# Side-chain replacements in a nanobody designed against HopJ

The target is the HopJ type III effector protein.

Target sequence: MAQELLAQLQAGTAKFSDVLAYIEARYQHTPTAFQNGAQQNAATENQGSAKVFSFAKLQGLDQAQTLSLFAEHYASVLATPEGTDHQNIRQFMQNGWDGVKFEGQALTEK

Starting nanobody, numbered sequentially along the chain: QVQLQESGGGLVQAGGSLRLSCAASGTFIRFIVLGWYRQAPGKEREFVAAILSEDLTFYADSVKGRFTISRDNAKNTVYLQMNSLKPEDTAVYYCAVFALDRRRRELKYYWGQGTQVTVSS

Co-folded model of the target and the binder:
């Protein structure tokens, strides 16, 4: 499942909106709060990141594969090493999976 | 503690090729991102390419299809193969890694000193 999406991202044919659409076609999303390193995300915040992290965890993706799912947003982070935007990406770069903790189940299979 | 040394720069005619190397040394073991950036005179430093794992690479649009990043884990070395070079590729090229700073116990970017690439028309 995830390998098709990763291949599209590697080929440069997928955007972040395509990643979200891929996940939403296969999973029902429930807004869920989660901690990611120093970034606390309420259930009303950053739910695109919630979908990516939940999907990546279910698929058993490592840190590098998970970062690639952020597509052009990860490219923007790479372009701005001193930046402070995209904190969920930057925090995941710092802490990896050890820093991610969900308060519930954000994705369930359809 | 992480030390980076670039090599392979030089003068080349447009349409030519160069291969840059970046050797990483020090007591650090884990790299999260290995990449190349460049800075032309009077411009801000810009992203060129990065590698997260053997098969996961990212490229700036301006170099996609012409440049290839790769790594040799046994030698702690990252490479940038630059083909079909254009005068606008002229810049100082910097190797960068996102890696553990043992003194601060946090991940941060480390930068090399840079290697000049000059592409003549």
């Amino acid at each position: 499942m995830a390998q098709e999406l990763l291949a599209q991202l590697q080929a440069g044919t997928a955007k972040f909106s395509d990643v979200l659409a891929y996940i939403e076609a296969r999973y029902q999303h429930t807004p869920t709060a989660f901690q990611n390193g120093a970034q606390q995300n309420a259930a009303t915040e950053n739910q695109g990141s919630a979908k990516v992290f939940s999907f990546a965890k279910l698929q058993g993706l490592d840190q590098a594969q998970t970062l690639s799912l952020f597509a052009e947003h990860y490219a923007s982070v790479l372009a701005t090493p001193e930046g402070t935007d995209h904190q969920n990406i930057r925090q995941f770069m710092q802490n990896g999976w050890d820093g991610v903790k969900f308060e519930g189940q954000a994705l369930t299979e359809k | 503690q992480v030390q980076l040394q670039e090599s392979g720069g030089g003068l080349v005619q447009a349409g030519g090729s160069l291969r840059l190397s970046c050797a990483a040394s020090g007591t650090f073991i884990r790299f999260i991102v290995l990449g190349w950036y460049r800075q032309a005179p009077g411009k801000e430093r810009e992203f060129v390419a990065a590698i997260l794992s053997e098969d996961l690479t990212f490229y700036a649009d301006s170099v996609k299809g012409r440049f290839t990043i790769s790594r040799d884990n046994a030698k702690n070395t990252v490479y940038l193969q630059m083909n079909s070079l254009k005068p606008e590729d002229t810049a100082v090229y910097y190797c960068a890694v996102f890696a553990l700073d043992r003194r601060r116990r946090e991940l941060k970017y480390y930068w090399g000193q840079g290697t000049q690439v000059t592409v003549s028309s």

All structures and outcomes are computed rather than measured, each effect reflecting how a predicted interface is rated.

## 1. Ile32→Phe and Thr57→His

The mutant combining Ile32→Phe in CDR1 and Thr57→His in CDR2 ranks far lower than the starting nanobody, which remains the current lead. Originally, Ile32 grazes target Gln63 and Met93, while Thr57 hydrogen-bonds to target Gln10 through both backbone and side chain. The mutant cannot be placed reliably on the target, so its contacts are unknown, and neither replacement can be blamed alone.

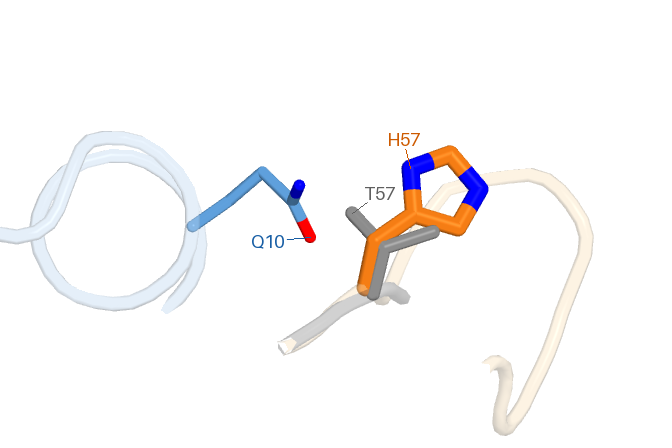
Thr57→His beside target Gln10, with the old side chain in gray, the new in orange and the target in blue. Each close-up shows one of several predicted models, with close polar atoms joined by dashes; the text goes by what most predictions agree on, which may be fewer bonds.

## 2. Leu56→Ile and Arg104→Pro

With Leu56→Ile in CDR2 and Arg104→Pro in CDR3, the design ranks far higher and becomes the current lead. Leu56 rests against target Ala64 and Gln65, and Ile56 adds Ser68 on the same helix. Binder Ala50 also gains contact with target Leu78, and binder Phe58 with target Ala75. Position 104 makes no lasting contact in either form. A better fit of β-branched isoleucine is plausible, but proline may also stiffen CDR3, and the two effects are not separated.

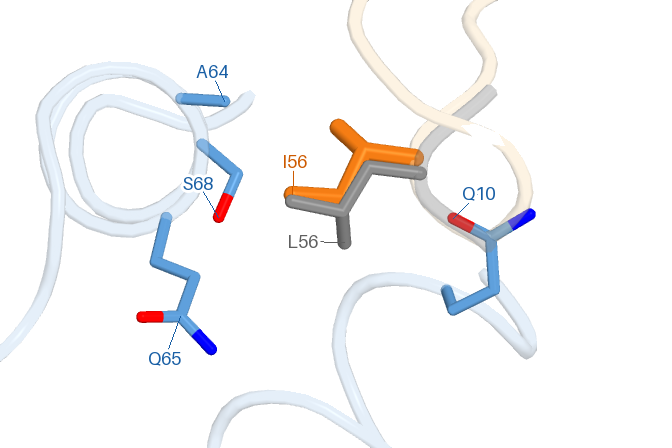
Leu56→Ile with target Gln10, Ala64, Gln65 and Ser68.

## 3. Leu107→Phe

Leu107→Phe in CDR3 ranks far below the current lead. Both side chains lie against target Gln94, which binder Phe98 now touches as well. These contacts do not explain the drop, although a rigid aromatic ring may suit this polar spot poorly.

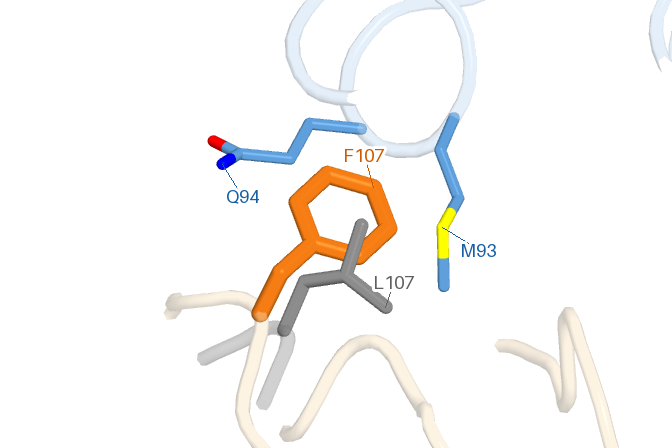
Leu107→Phe beside target Met93 and Gln94.

## 4. Ile56→His

The Ile56→His mutant ranks much lower. Histidine retains target Ala64 but gives up Gln65 and Ser68. Binder Thr57 loses its hydrogen bonds to target Gln10 and binder Leu52 leaves target Leu67, though binder Ile32 settles against target Met93. The flat, polar ring appears to fit the helix poorly and disturb its CDR2 neighbours.

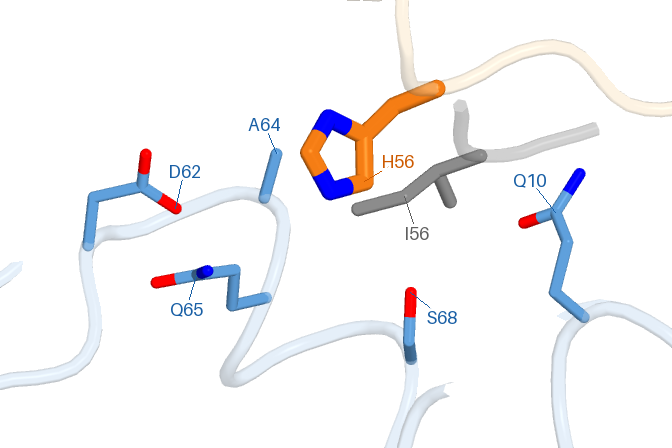
Ile56→His with target Gln10, Asp62, Ala64, Gln65 and Ser68.

## 5. Ile32→Met

On its own, Ile32→Met lowers the ranking sharply. Methionine, like isoleucine, only brushes target Gln63 and Met93, so the contacts offer no explanation. One possibility is that CDR1 has little room for a longer side chain.

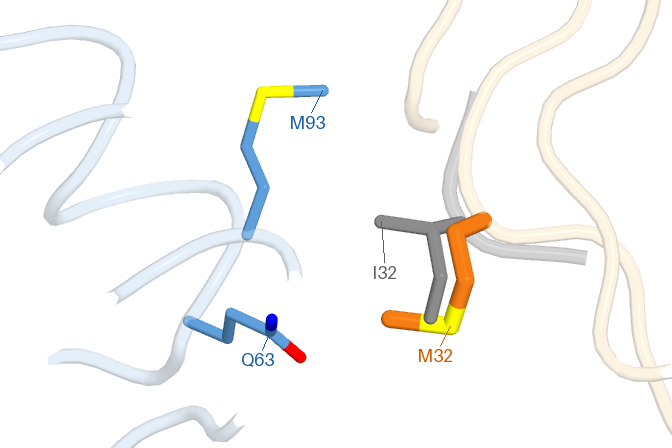
Ile32→Met near target Gln63 and Met93.

## 6. Phe58→Leu

Phe58→Leu in CDR2 ranks far lower than the current lead. The phenyl ring spans target Ser68, Tyr74, Ala75 and Leu78, whereas leucine reaches only Tyr74 and Ala75. Target Leu78 gains contact with binder Tyr37 but loses binder Ala50, and binder Ile56 parts from target Ser68. Leucine is probably too small to cover this largely hydrophobic patch.

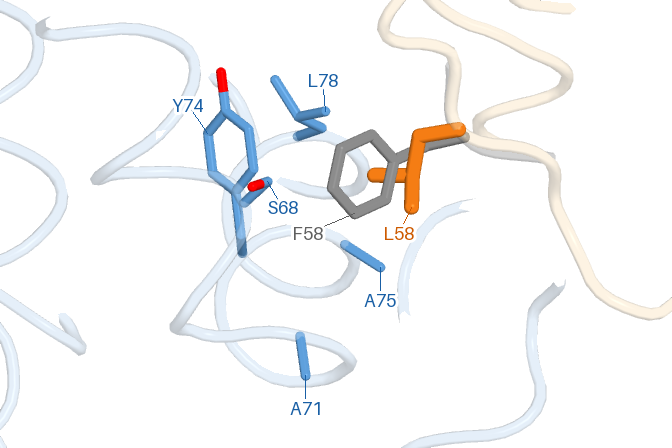
Phe58→Leu among target Ser68, Ala71, Tyr74, Ala75 and Leu78.

## 7. Ile56→Val and Tyr109→Phe

Pairing Ile56→Val with Tyr109→Phe in CDR3 gives a much lower ranking. Valine, one carbon smaller, keeps target Ala64 and Gln65 but misses Ser68. Phe109 lies on target Pro81 as tyrosine does. New contacts of binder Phe98 with target Pro81 and binder Leu107 with target Met93 do not compensate. The cost could come from the smaller residue at 56, the missing hydroxyl at 109, or both.

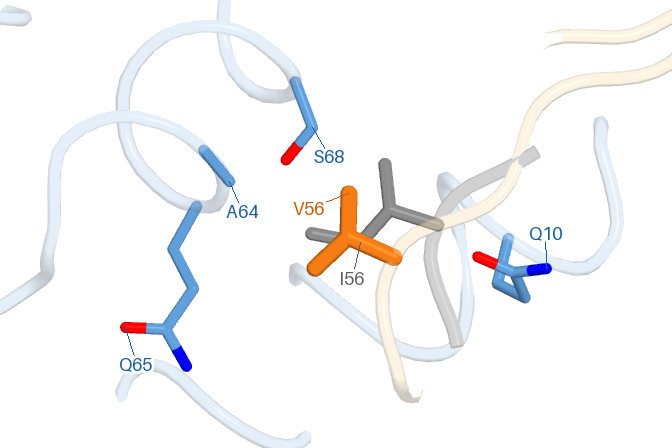
Ile56→Val with target Gln10, Ala64, Gln65 and Ser68.

## 8. Phe58→Trp and Phe98→Trp

The ranking falls steeply when Phe58→Trp accompanies Phe98→Trp in CDR3. Trp58 keeps the partners of Phe58 and adds target Ala71, while Trp98 keeps target Met93 and adds Pro81. Binder Leu107 gains target Met93, and binder Ile56 loses target Ser68. Broader contact is evidently not enough, and either larger ring may crowd the interface.

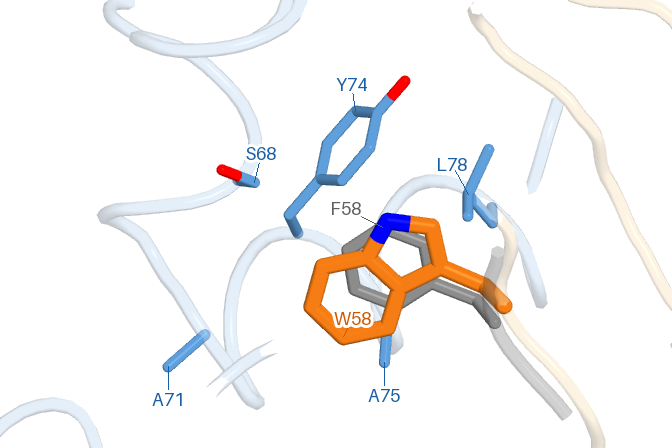
Phe58→Trp among target Ser68, Ala71, Tyr74, Ala75 and Leu78.

## 9. Ile32→Met and Leu52→Met

Together, Ile32→Met and Leu52→Met rank far lower. In the current lead, Leu52 of CDR2 nestles against target Ala64, Leu67 and Tyr74, and Ile32 skims target Gln63 and Met93. No dependable arrangement is predicted for the mutant. Because Ile32→Met is already very costly alone, the result says little about methionine at 52.

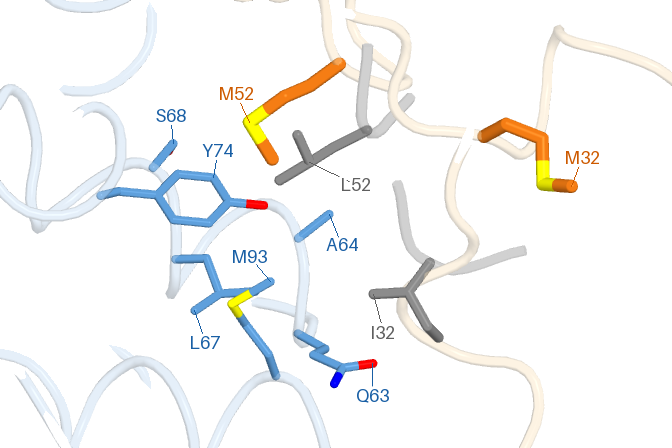
Leu52→Met and Ile32→Met with target Gln63, Ala64, Leu67, Ser68, Tyr74 and Met93.

## 10. Ile32→Phe and Tyr109→Asn

A mutant carrying Ile32→Phe and Tyr109→Asn ranks far beneath the current lead. Its position on the target is uncertain, so new contacts cannot be assigned. Asparagine removes the ring that covers target Pro81, and phenylalanine adds bulk near target Gln63 and Met93. Both Phe32 mutants lack a reliable placement, which casts suspicion on that replacement without isolating it.

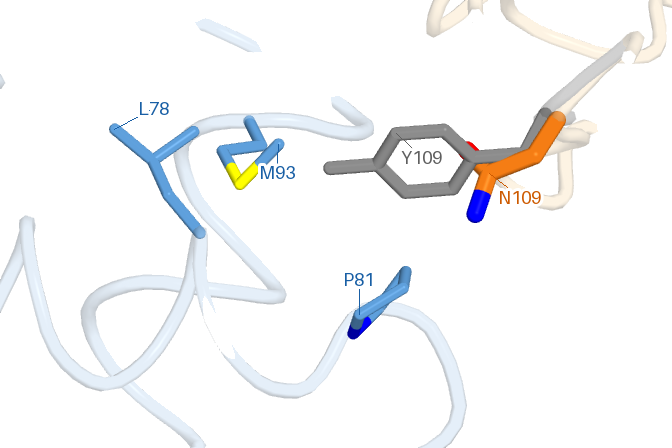
Tyr109→Asn, superimposed on the earlier design's pose, with target Leu78, Pro81 and Met93.

## 11. Ile56→Gly

Ile56→Gly ranks much lower. Where isoleucine meets target Ala64, Gln65 and Ser68, glycine scarcely reaches Ala64, and the nanobody shifts. Binder Ala50 loses target Leu78, binder Leu52 loses target Tyr74, and the backbone hydrogen bond from binder Thr57 to target Gln10 disappears. Target Glu82 instead touches binder Tyr109 and hydrogen-bonds to binder Trp111. The side chain at 56 thus seems to help seat CDR2.

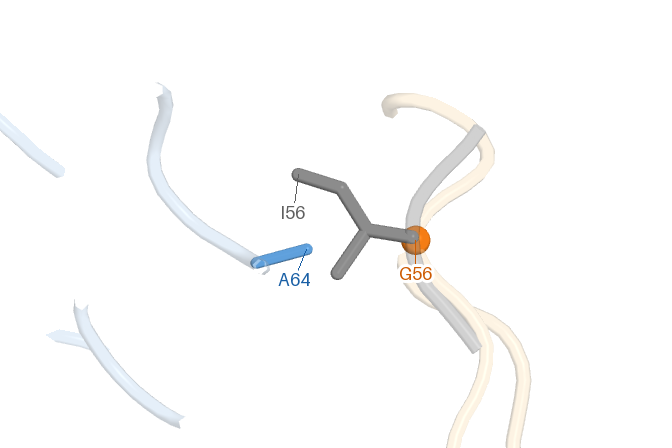
Ile56→Gly near target Ala64, with the old binder superimposed on the new pose.

## 12. Ile56→Tyr

The replacement Ile56→Tyr puts the design far lower in rank. Tyrosine keeps target Ala64 and Gln65 and adds a hydrogen bond to the latter, but loses Ser68. Binder Phe58 separates from target Ala75, while binder Phe98 gains target Gln94. The new bond apparently cannot offset a poorer shape match.

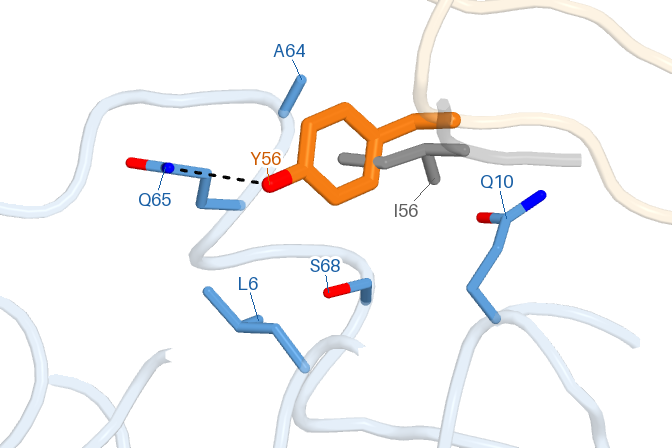
Ile56→Tyr with target Leu6, Gln10, Ala64, Gln65 and Ser68.

## 13. Tyr109→Leu

Tyr109→Leu leaves the ranking essentially unchanged and is not carried forward. Leucine maintains contact with target Pro81 and adds Glu82. Binder Phe98 also reaches target Pro81, and binder Leu107 reaches target Met93. Nonpolar coverage of the proline therefore seems sufficient, without a ring or hydroxyl, which makes Val56 the likelier liability in mutant 7.

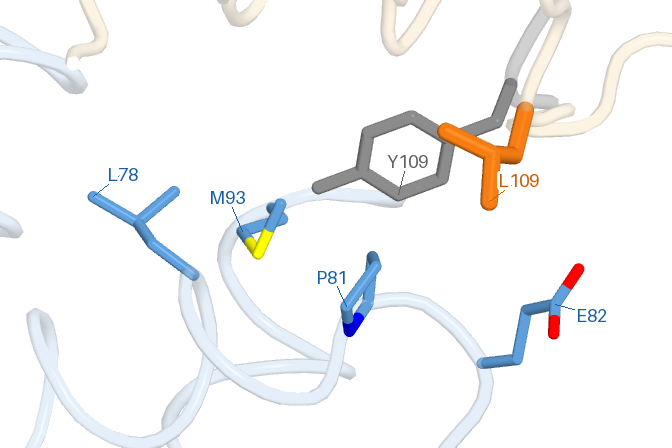
Tyr109→Leu with target Leu78, Pro81, Glu82 and Met93.

## 14. Tyr109→Trp

The Tyr109→Trp mutant ranks higher and becomes the current lead. Tryptophan lies against target Pro81, as tyrosine does, and gains no new partner. Proline stacks well on aromatic faces, so the broader indole may cover it better. Binder Ile56 loses target Ser68, suggesting that this contact alone does not account for the preference for isoleucine.

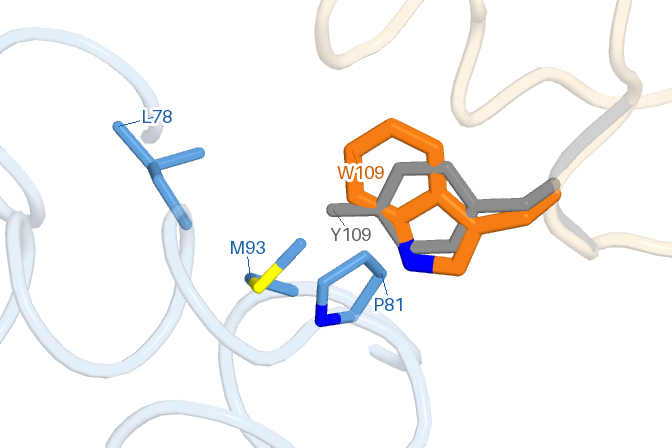
Tyr109→Trp with target Leu78, Pro81 and Met93.

## 15. Ser53→Pro and Leu107→Arg

Ser53→Pro in CDR2 with Leu107→Arg ranks about level with the current lead, and neither is kept. Ser53 has no stable partner, whereas proline meets target Ala64. Arg107 stays against target Gln94 and adds a hydrogen bond to it from its own backbone. Binder Glu54 hydrogen-bonds to target Gln65, and binder Leu52 trades target Ala64 for Ser68. Binder Phe47 and Ala50 both lose target Leu78, so gains and losses may cancel.

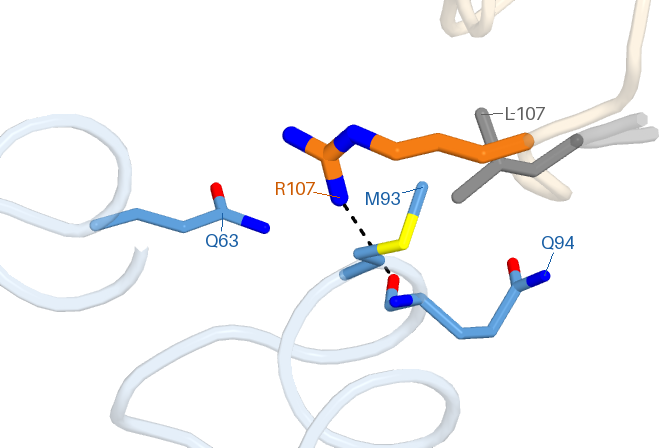
Leu107→Arg with target Gln63, Met93 and Gln94.

## 16. Asp55→Gly and Leu107→Arg

Combining Asp55→Gly in CDR2 with Leu107→Arg lowers the ranking. Position 55 only grazes target Gln10 in either form. Where Leu107 simply rests on target Gln94, arginine hydrogen-bonds to it through its own backbone, and also to target Gln63 and the backbone of target Asn95. Binder Ile56 gains target Leu9 and Gln10, and binder Trp109 gains target Leu78. However, binder Phe47 and Ala50 lose that leucine, and binder Leu52 loses target Ala64. Since Arg107 is tolerated in mutant 15, glycine may be loosening CDR2, though it is not tested alone.

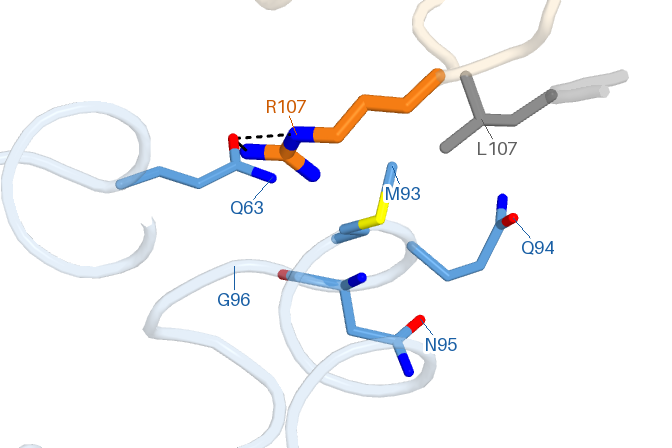
Leu107→Arg with target Gln63, Met93, Gln94, Asn95 and Gly96.

## 17. Ile32→Ser and Leu107→Arg

With Ile32→Ser and Leu107→Arg, the ranking holds roughly steady and the current lead stays. Ile32 rests against target Gln63 in that lead, while serine has no persistent contact. Arg107 replaces the packing on target Gln94 with hydrogen bonds. The nanobody shifts, and binder Glu54 hydrogen-bonds to target Gln10 and Gln65. Binder Leu52 again trades target Ala64 for Ser68, and binder Phe47 and Ala50 lose target Leu78. New polar contacts may balance the lost packing.

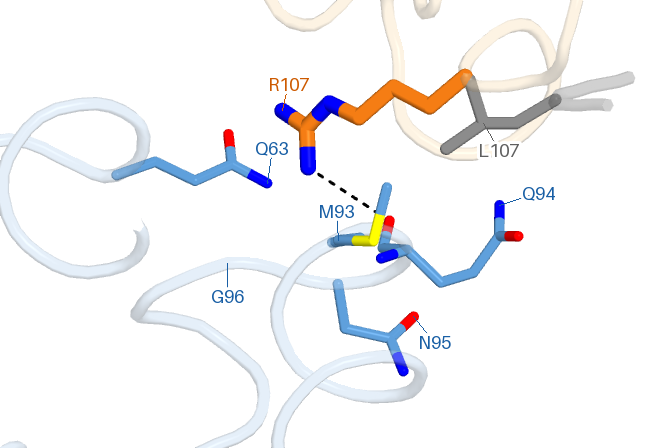
Leu107→Arg beside target Gln63 and Met93 through Gly96.

## Final design and target preferences

The best design overall is mutant 14, carrying Leu56→Ile, Arg104→Pro and Tyr109→Trp. It ranks far higher than the starting nanobody, and its interface is predicted with confidence.

Final sequence: QVQLQESGGGLVQAGGSLRLSCAASGTFIRFIVLGWYRQAPGKEREFVAAILSEDITFYADSVKGRFTISRDNAKNTVYLQMNSLKPEDTAVYYCAVFALDRRPRELKWYWGQGTQVTVSS

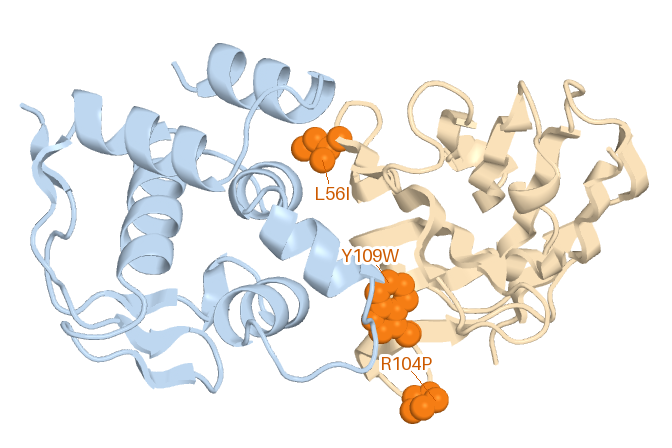
The final complex, with the target in pale blue, the binder in pale orange and the side chains that differ from the start as orange spheres.

The predictions favor closely fitted hydrophobic side chains against the target's helices. In CDR2, this means isoleucine at 56 on target Ala64 and Gln65, and phenylalanine at 58 across target Ser68, Tyr74, Ala75 and Leu78. Binder Leu52 adds packing and binder Thr57 hydrogen-bonds to target Gln10, although neither is varied alone. Binder Val33, Tyr37, Phe47 and Ala50, all unvaried, surround target Leu78.

Target Pro81, which also meets binder Tyr37 and Trp111, favors a broad nonpolar face at binder position 109, with tryptophan ahead of tyrosine and leucine. Binder Phe98 and Leu107 cover target Met93 and Gln94, respectively.

The predictions disfavor glycine, histidine, tyrosine and probably valine at binder position 56, leucine at 58, phenylalanine at 107, methionine and possibly phenylalanine at 32, and paired tryptophans at 58 and 98. Extra hydrogen bonds bring no predicted advantage in the mutants that also give up packing around target Ala75 or Leu78.